Editing a Minibinder Against Ureidoglycolate Lyase

The target is ureidoglycolate lyase, an enzyme of purine breakdown.

Target sequence, possibly a single domain: MRTLTLEPLTAEAFAPWGDVVDAPAPGERPQLEASLAAIDGATAPVLAFNNVAPHALPFEATQMERHNRSSQCFIPLDVSRYVLMVALDVGGKPDMTRLRAFVARGDQAVNYHLGAWHHPMRVLDRPGRFAVLMWTTGRKPDDEEWADLTETVLLVG

Starting binder, 81 residues: SLERLAKEEAEVRKRAIAYLANPEFRDVGYQKLPEAMFENHERLESGEISPEESVRRLKKKIEKYEKEVKKAAKKAKKKKR

In silico complex, binder last:
């Protein structure tokens, strides 16, 4: 079992895996146009509305997922804080030596770039609601790749 | 200034991400650029490099990858003729 300590989410630290959109100041309108991407027949946009039950820290992570044909944008609608765990790729699997874990404020949105290994969304403190934007192929099985971690990761605050 | 450096870094990232739609550049988008960003960020956190150096390194890597992709594309065109 390996331990990861959560660090505050920043755009700079998260850059290998995606974008962070902090709450804009009045008048600011940040955009993710180039970062919202779909390839290889993922032409059907899906806007989902998720309600995620909270977890307590510490918790165990045992698998990760990625989407090779679509970015995946999570927009908090009513969230206290939430947790991200990400890994670089090695040989088509999550790289257990290059993992990072973050705690995000409920006013930060994230967009995973194509192919970014990530853990399913976990929220803290209370149930969290997100809008989630991605593209699908409309075919089954769709663009969802799962990997079991070779070692359980314990996420601590 | 830190604001100018942040703007340059964002532009480099945006340029690299836009190439993901190009199948010849996907290896860069899925592997090489994320690795380079990860390594740069670790060096920034340790104090080994400055923010200016971090942006400079990423810019150079993207230029190198673009040259490699363009060269490979020219070879592929010649083979299809």
């Amino acid at each position: 079992m390996r331990t990861l300590t959560l660090e505050p989410l920043t755009a700079e630290a998260f850059a290998p895996w995606g974008d962070v959109v902090d709450a804009p100041a009045p008048g600011e309108r940040p955009q993710l146009e180039a970062s919202l991407a779909a390839i290889d027949g993922a032409t059907a946009p899906v806007l989902a509305f998720n309600n995620v039950a909270p977890h307590a820290l510490p918790f165990e992570a045992t698998q990760m997922e990625r989407h090779n044909r679509s970015s995946q944008c999570f927009i908090p609608l009513d969230v206290s804080r939430y947790v991200l765990m990400v890994a670089l790729d090695v040989g088509g699997k999550p790289d257990m030596t290059r993992l990072r874990a973050f705690v995000a404020r409920g006013d930060q949105a994230v967009n995973y770039h194509l192919g970014a290994w990530h853990h399913p969304m976990r929220v803290l403190d209370r149930p969290g609601r997100f809008a989630v934007l991605m593209w699908t192929t409309g075919r089954k099985p769709d663009d969802e790749e799962w990997a079991d971690l070779t070692e359980t990761v314990l996420l601590v605050g | 200034s830190l604001e100018r450096l942040a703007k340059e870094e964002a532009e480099v990232r945006k340029r690299a991400i836009a190439y993901l739609a190009n199948p010849e550049f996907r290896d860069v988008g899925y592997q090489k650029l994320p690795e380079a960003m990860f390594e740069n960020h670790e060096r920034l956190e340790s104090g080994e490099i400055s923010p200016e150096e971090s942006v400079r390194r990423l810019k150079k890597k993207i230029e190198k990858y673009e040259k490699e992709v363009k060269k490979a594309a020219k070879k592929a065109k010649k083979k299809k003729r």

The target site combines nonpolar surface (Ala15, Pro16, Trp17, Leu88, Leu114) with acidic residues (Glu7, Glu12) and basic ones (Arg98, Arg100). The binder meets it with its first two helices and their connecting loop. All structures and effects on binding described here come from computed models of the complex, not from measurement. Each variant edits the parent, the best design so far; edited residues always belong to the binder.

1. The first variant combines p.Lys14Gly and p.Arg26Met. Lys14, in helix 1, grazes target Ala34, while loop residue Arg26 rests on target Ile39 and forms a salt bridge with Asp40. Predicted binding is much weaker, and the parent stays. No reliable complex emerges. Methionine cannot keep the salt bridge and glycine tends to loosen helices, so either edit could be responsible.

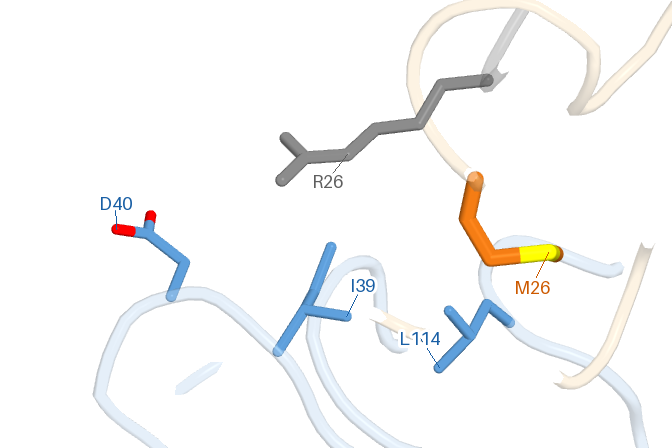
The p.Arg26Met site beside target Ile39, Asp40 and Leu114, with the old side chain gray, the new one orange and target residues blue. Each close-up shows one of several predicted models, with close polar atoms joined by dashes; a bond that most other predictions lack is treated as absent in the text.

2. The edits p.His41Tyr and p.Glu45Lys lie in helix 2. His41 packs against target Glu12 and Ala13; Glu45 pairs with target Arg100 but sits near the like-charged Glu7. The variant is expected to enhance affinity and becomes the parent. Tyr41 keeps the packing, extends it to Arg100 and hydrogen-bonds to Glu7, while Lys45 forms a salt bridge with Glu7. Binder Glu42 takes over the pairing with Arg100, though binder Tyr30 loses a hydrogen bond to the target's Asn68 backbone. Turning repulsion at Glu7 into attraction probably helps, but the edits share the credit.

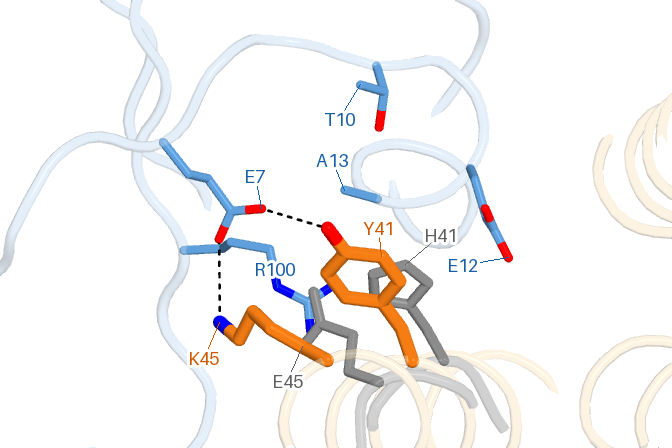
The edits p.His41Tyr and p.Glu45Lys with target Glu7, Glu12, Ala13 and Arg100.

3. In helix 1, p.Glu9Asn replaces an acid lying against target Glu12, and p.Leu20Glu replaces a leucine packed on target Pro16 and His113. This variant underperforms in silico and is dropped. Asn9 packs on target Ala15, Glu20 only brushes Ile39 and Leu114, and binder Tyr41 loses its bond to Glu7. Putting charge on a nonpolar patch may cost more than relieving the repulsion gains.

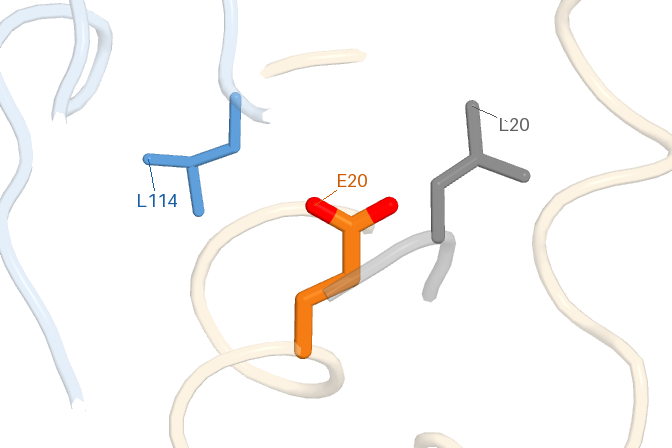
The p.Leu20Glu site near target Leu114, with the parent overlaid on the new pose.

4. Next come p.Ala18Ser in helix 1 and p.Leu44Asn in helix 2, whose original residues lightly touch target Ala34 and Glu12, respectively. The pair is predicted to weaken binding greatly and is not kept. Ser18 has no stable contact, and Asn44 gains a hydrogen bond to Glu12. These contacts do not explain the loss; both new residues favor helices less, which may matter.

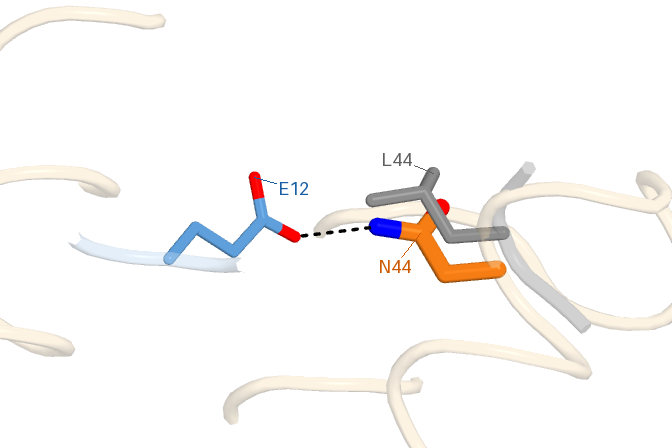
The p.Leu44Asn site beside target Glu12.

5. Helix 2 receives p.Pro34Tyr and p.Lys45Tyr. Pro34 skims target Pro16 and Leu88, and Lys45 pairs with target Glu7. By the model, the variant is far less likely to bind, so the parent stands. Its placement is uncertain. Tyr45 lacks the charge that complements Glu7, and Tyr34 may crowd the interface.

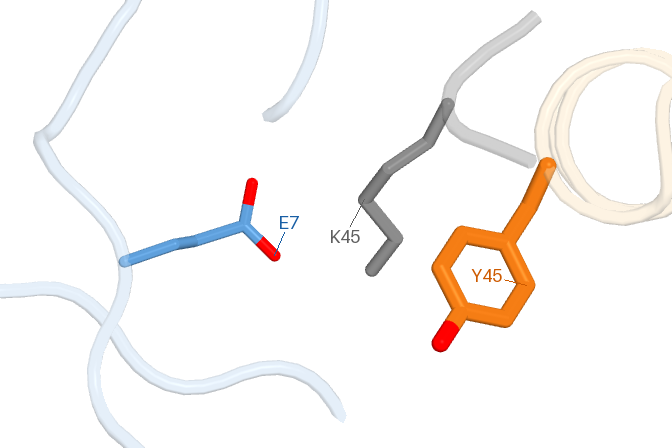
The p.Lys45Tyr site near target Glu7, superposed on the parent's pose.

6. The edit p.Pro23Ala changes a loop residue resting on target Ile39, and p.Glu42Lys changes the partner of target Arg100. Expected affinity falls sharply, and both are discarded. The model finds no dependable arrangement. Lysine would place positive charge against Arg100, while alanine may leave the loop more flexible.

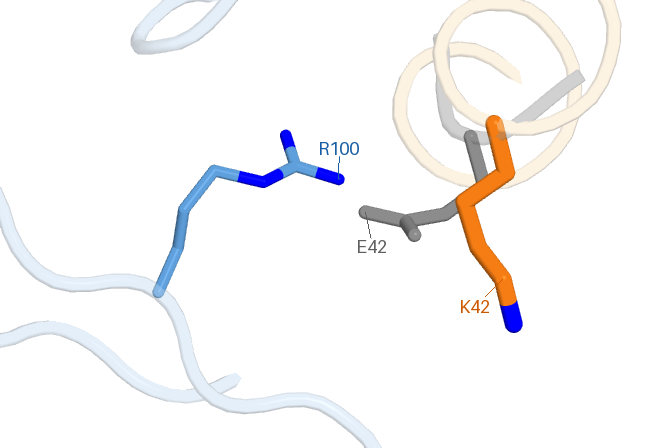
The p.Glu42Lys site near target Arg100, superposed on the parent's pose.

7. Here p.Glu39Trp and p.Glu42Asp alter the helix 2 acids that form salt bridges with target Arg98 and Arg100, respectively. Predicted binding is far weaker, leaving the parent in place. No convincing complex forms. Tryptophan trades charge for bulk, and aspartate, although still acidic, may be too short at position 42.

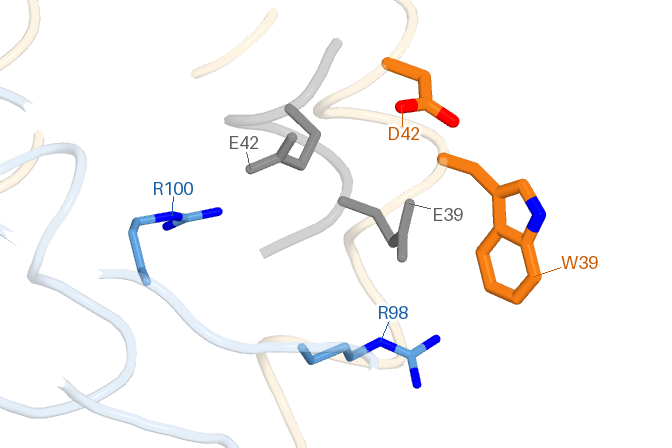
The edits p.Glu39Trp and p.Glu42Asp with target Arg98 and Arg100, superposed on the parent's pose.

8. This variant carries p.Glu39Gln, at the salt bridge to target Arg98, and p.Leu44Val, at the light contact with target Glu12. It is expected to reduce affinity and is set aside. Neither new residue holds a lasting contact, although binder Lys14 now packs on target Ala34. Glutamine has glutamate's shape without its charge, suggesting that charge matters here, though valine's poor fit to helices may contribute.

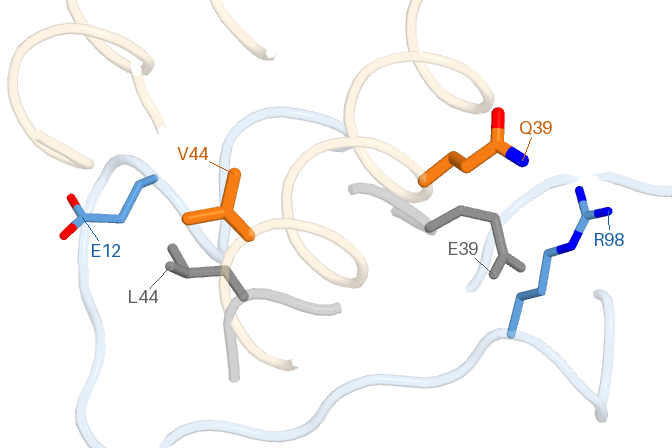
The edits p.Glu39Gln and p.Leu44Val with target Glu12 and Arg98.

9. With p.Glu35Ile comes p.Tyr41Trp. Glu35, in helix 2, grazes target Leu88; Tyr41 bonds to target Glu7 and packs on Glu12, Ala13 and Arg100. The variant underperforms badly in silico and is abandoned. The model cannot place it with confidence. Tryptophan's larger ring lacks the hydroxyl and may fit poorly, while isoleucine removes an acid near the target's arginines.

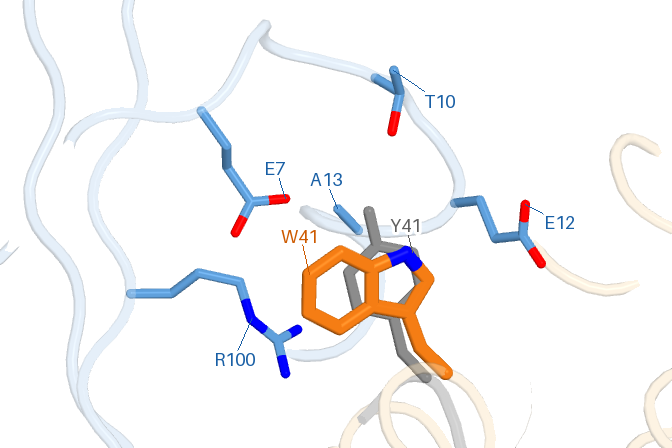
The p.Tyr41Trp site among target Glu7, Glu12, Ala13 and Arg100, superposed on the parent's pose.

10. The edits p.Phe38Arg and p.Tyr41Arg replace two rings in helix 2. Phe38 packs on target Trp17, Leu88, Arg98 and Arg100, and its backbone hydrogen-bonds to Arg100; Tyr41 spans target Glu7, Glu12, Ala13 and Arg100. The model rates binding much less likely, and the parent remains. No trustworthy pose results, plausibly because aromatic packing gives way to positive charges beside the target's own arginines.

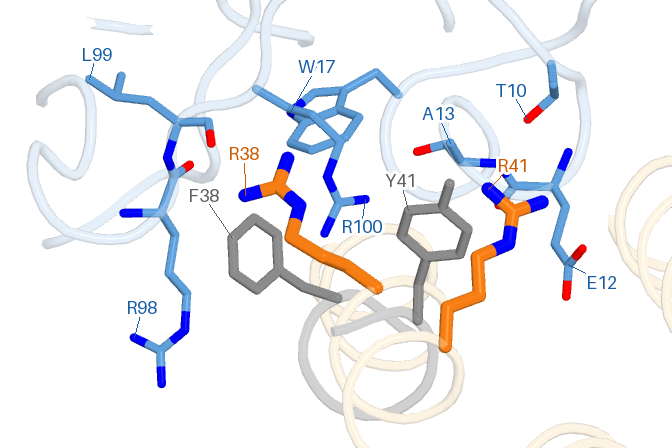
The edits p.Phe38Arg and p.Tyr41Arg near target Glu12, Trp17, Arg98 and Arg100, superposed on the parent's pose.

11. Now p.Leu20His changes the residue on target Pro16 and His113, and p.Pro34Trp the one skimming target Pro16 and Leu88. Together they are predicted to weaken binding severely and are not retained. The binder has no well-defined position. Histidine is more polar than leucine, and tryptophan, like tyrosine earlier, may be too large at position 34.

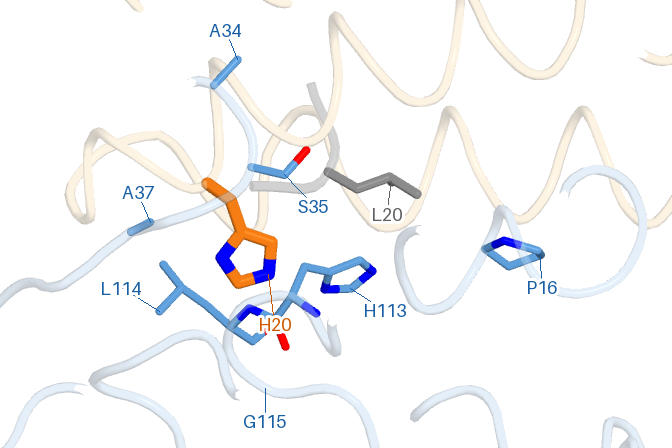
The p.Leu20His site near target Pro16, His113 and Leu114, superposed on the parent's pose.

12. The edit p.Ile17Leu affects a helix 1 residue on target Ala15 and Asp19, while p.Phe38Met affects the ring against target Trp17, Leu88, Arg98 and Arg100. Predicted binding is much weaker, so the parent is unchanged. The modelled complex is unreliable. Both replacements are hydrophobic, which suggests that shape also matters at one or both positions.

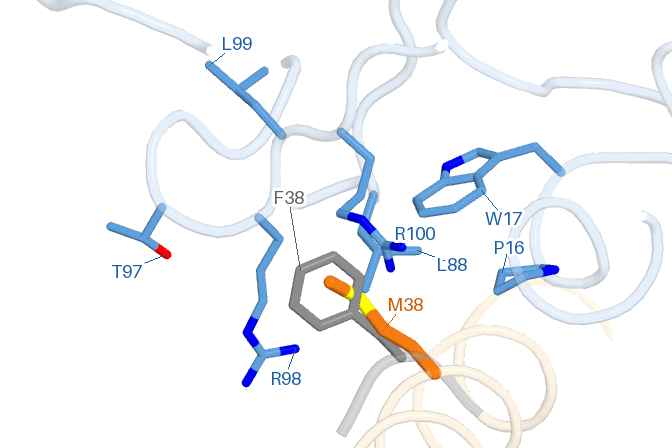
The p.Phe38Met site among target Trp17, Leu88, Arg98 and Arg100.

13. The next pair is p.Glu39Arg, at the salt bridge to target Arg98, and p.Tyr41Leu, at the ring between target Glu7 and Arg100. A large reduction in affinity is expected, and neither is adopted. No credible pose appears. Arg39 would repel Arg98, and leucine offers neither a flat ring nor a hydrogen-bond donor.

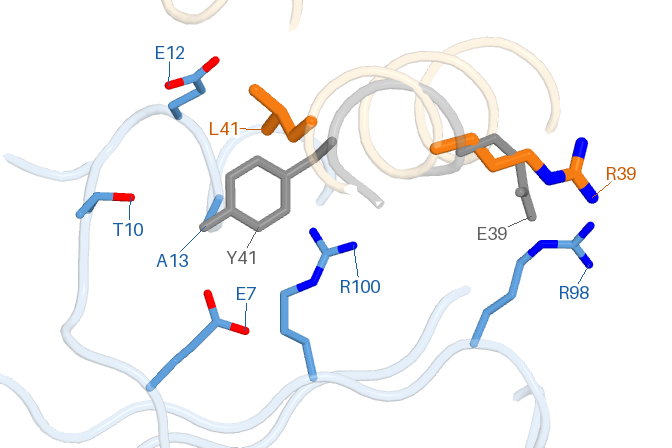
The edits p.Glu39Arg and p.Tyr41Leu with target Glu7, Arg98 and Arg100, superposed on the parent's pose.

14. In this variant p.Lys14Arg changes a residue with no stable target contact, and p.Tyr41Phe removes the hydroxyl bonded to target Glu7. It underperforms the parent by a wide margin in silico and is dropped. Phe41 still packs on target Glu12, Ala13 and Arg100 but makes no bond to Glu7, and Arg14 remains unengaged. The missing hydroxyl is the likeliest cause, although it is not tested alone.

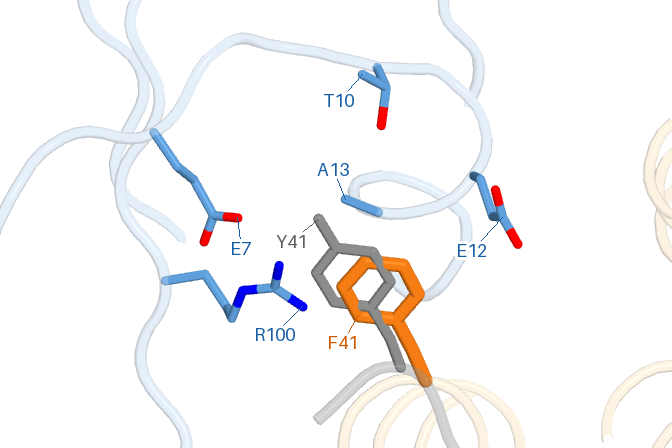
The p.Tyr41Phe site with target Glu7, Glu12, Ala13 and Arg100.

15. The edit p.Leu20Ile reshapes the side chain on target Pro16 and His113, and p.Glu39Asp shortens the partner of target Arg98. Predicted binding is stronger, making this the new parent. Ile20 packs on His113, and Asp39 preserves the salt bridge. In the binder's loop, Pro23 gains packing on target Leu114 while Arg26 loses its bridge to Asp40. Each position keeps its chemical character, so a subtle change of fit may explain the gain.

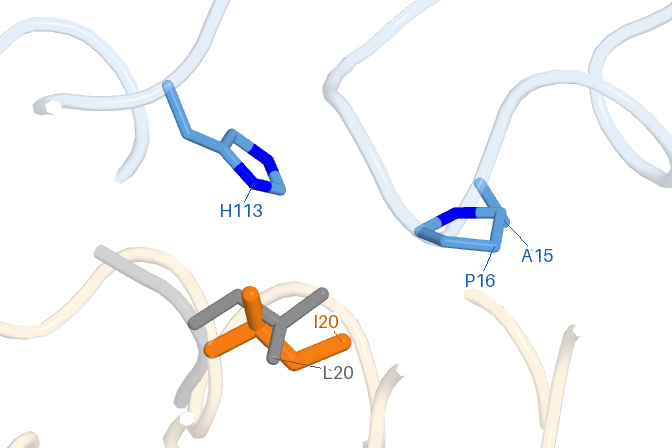
The p.Leu20Ile site with target Ala15, Pro16 and His113.

16. The same positions now receive p.Ile20Val, at target His113, and p.Asp39Phe, at target Arg98. The variant is much less likely to bind, by the model, and the parent stays. Val20 still packs on His113, and Phe39 lies against Arg98 without a salt bridge. Binder Arg26 gains packing on target Leu114, and binder Glu9 loses it on Glu12. The loss of negative charge at position 39 is again a likely factor, though the smaller valine may contribute.

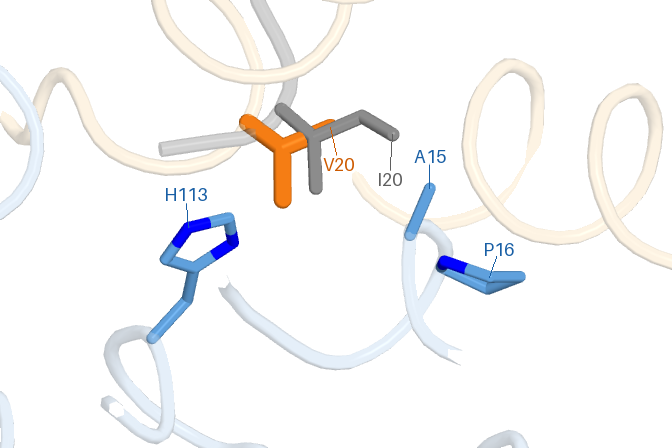
The p.Ile20Val site with target Ala15, Pro16 and His113.

17. The charge reversals p.Lys32Glu in helix 2 and p.Glu68Lys in helix 3 involve residues with no persistent target contact. The variant outperforms the parent in silico and replaces it. Neither new side chain engages the target, but binder Tyr30 and Gln31 now pack on target Asp89, and Gln31 hydrogen-bonds to its backbone. The effect is presumably indirect, and the contacts do not reveal its cause.

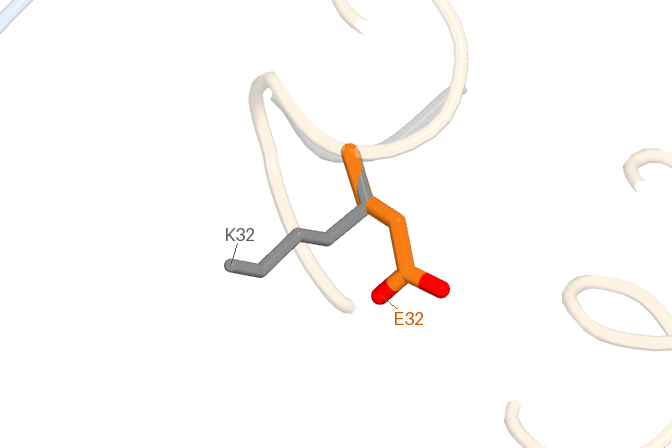
The p.Lys32Glu site, with no target residue close enough to be drawn.

The best design is variant 17, carrying p.Leu20Ile, p.Lys32Glu, p.Glu39Asp, p.His41Tyr, p.Glu45Lys and p.Glu68Lys. Its predicted binding is far stronger than the starting binder's, and its interface is modelled with confidence.

Final sequence: SLERLAKEEAEVRKRAIAYIANPEFRDVGYQELPEAMFDNYERLKSGEISPEESVRRLKKKIEKYEKKVKKAAKKAKKKKR

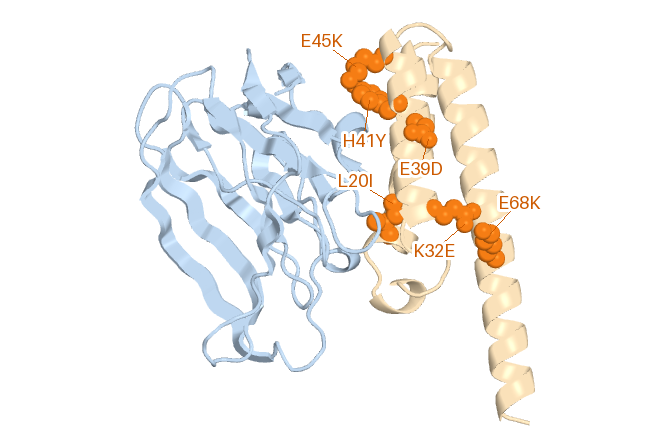
The whole final complex, with the target pale blue, the binder pale orange and side chains that differ from the start as orange spheres.

Against this target, the predictions favor an interface centered on helix 2 of the binder. Phe38 supplies a ring against target Trp17, Leu88, Arg98 and Arg100, and Tyr41 adds a ring whose hydroxyl reaches target Glu7. Matching charges surround them: glutamate at 35 and aspartate or glutamate at 39 for Arg98, glutamate at 42 for Arg100, and lysine at 45 for Glu7. Binder Ile17, Ile20 and Pro23 provide nonpolar packing along target Ala15, His113 and Leu114.

The predictions disfavor replacing either ring, neutralizing position 39, bringing positive charge toward the target's arginines, making position 20 polar, or putting a large aromatic at 34. Because every variant carries two edits, these preferences remain inferences for any single position.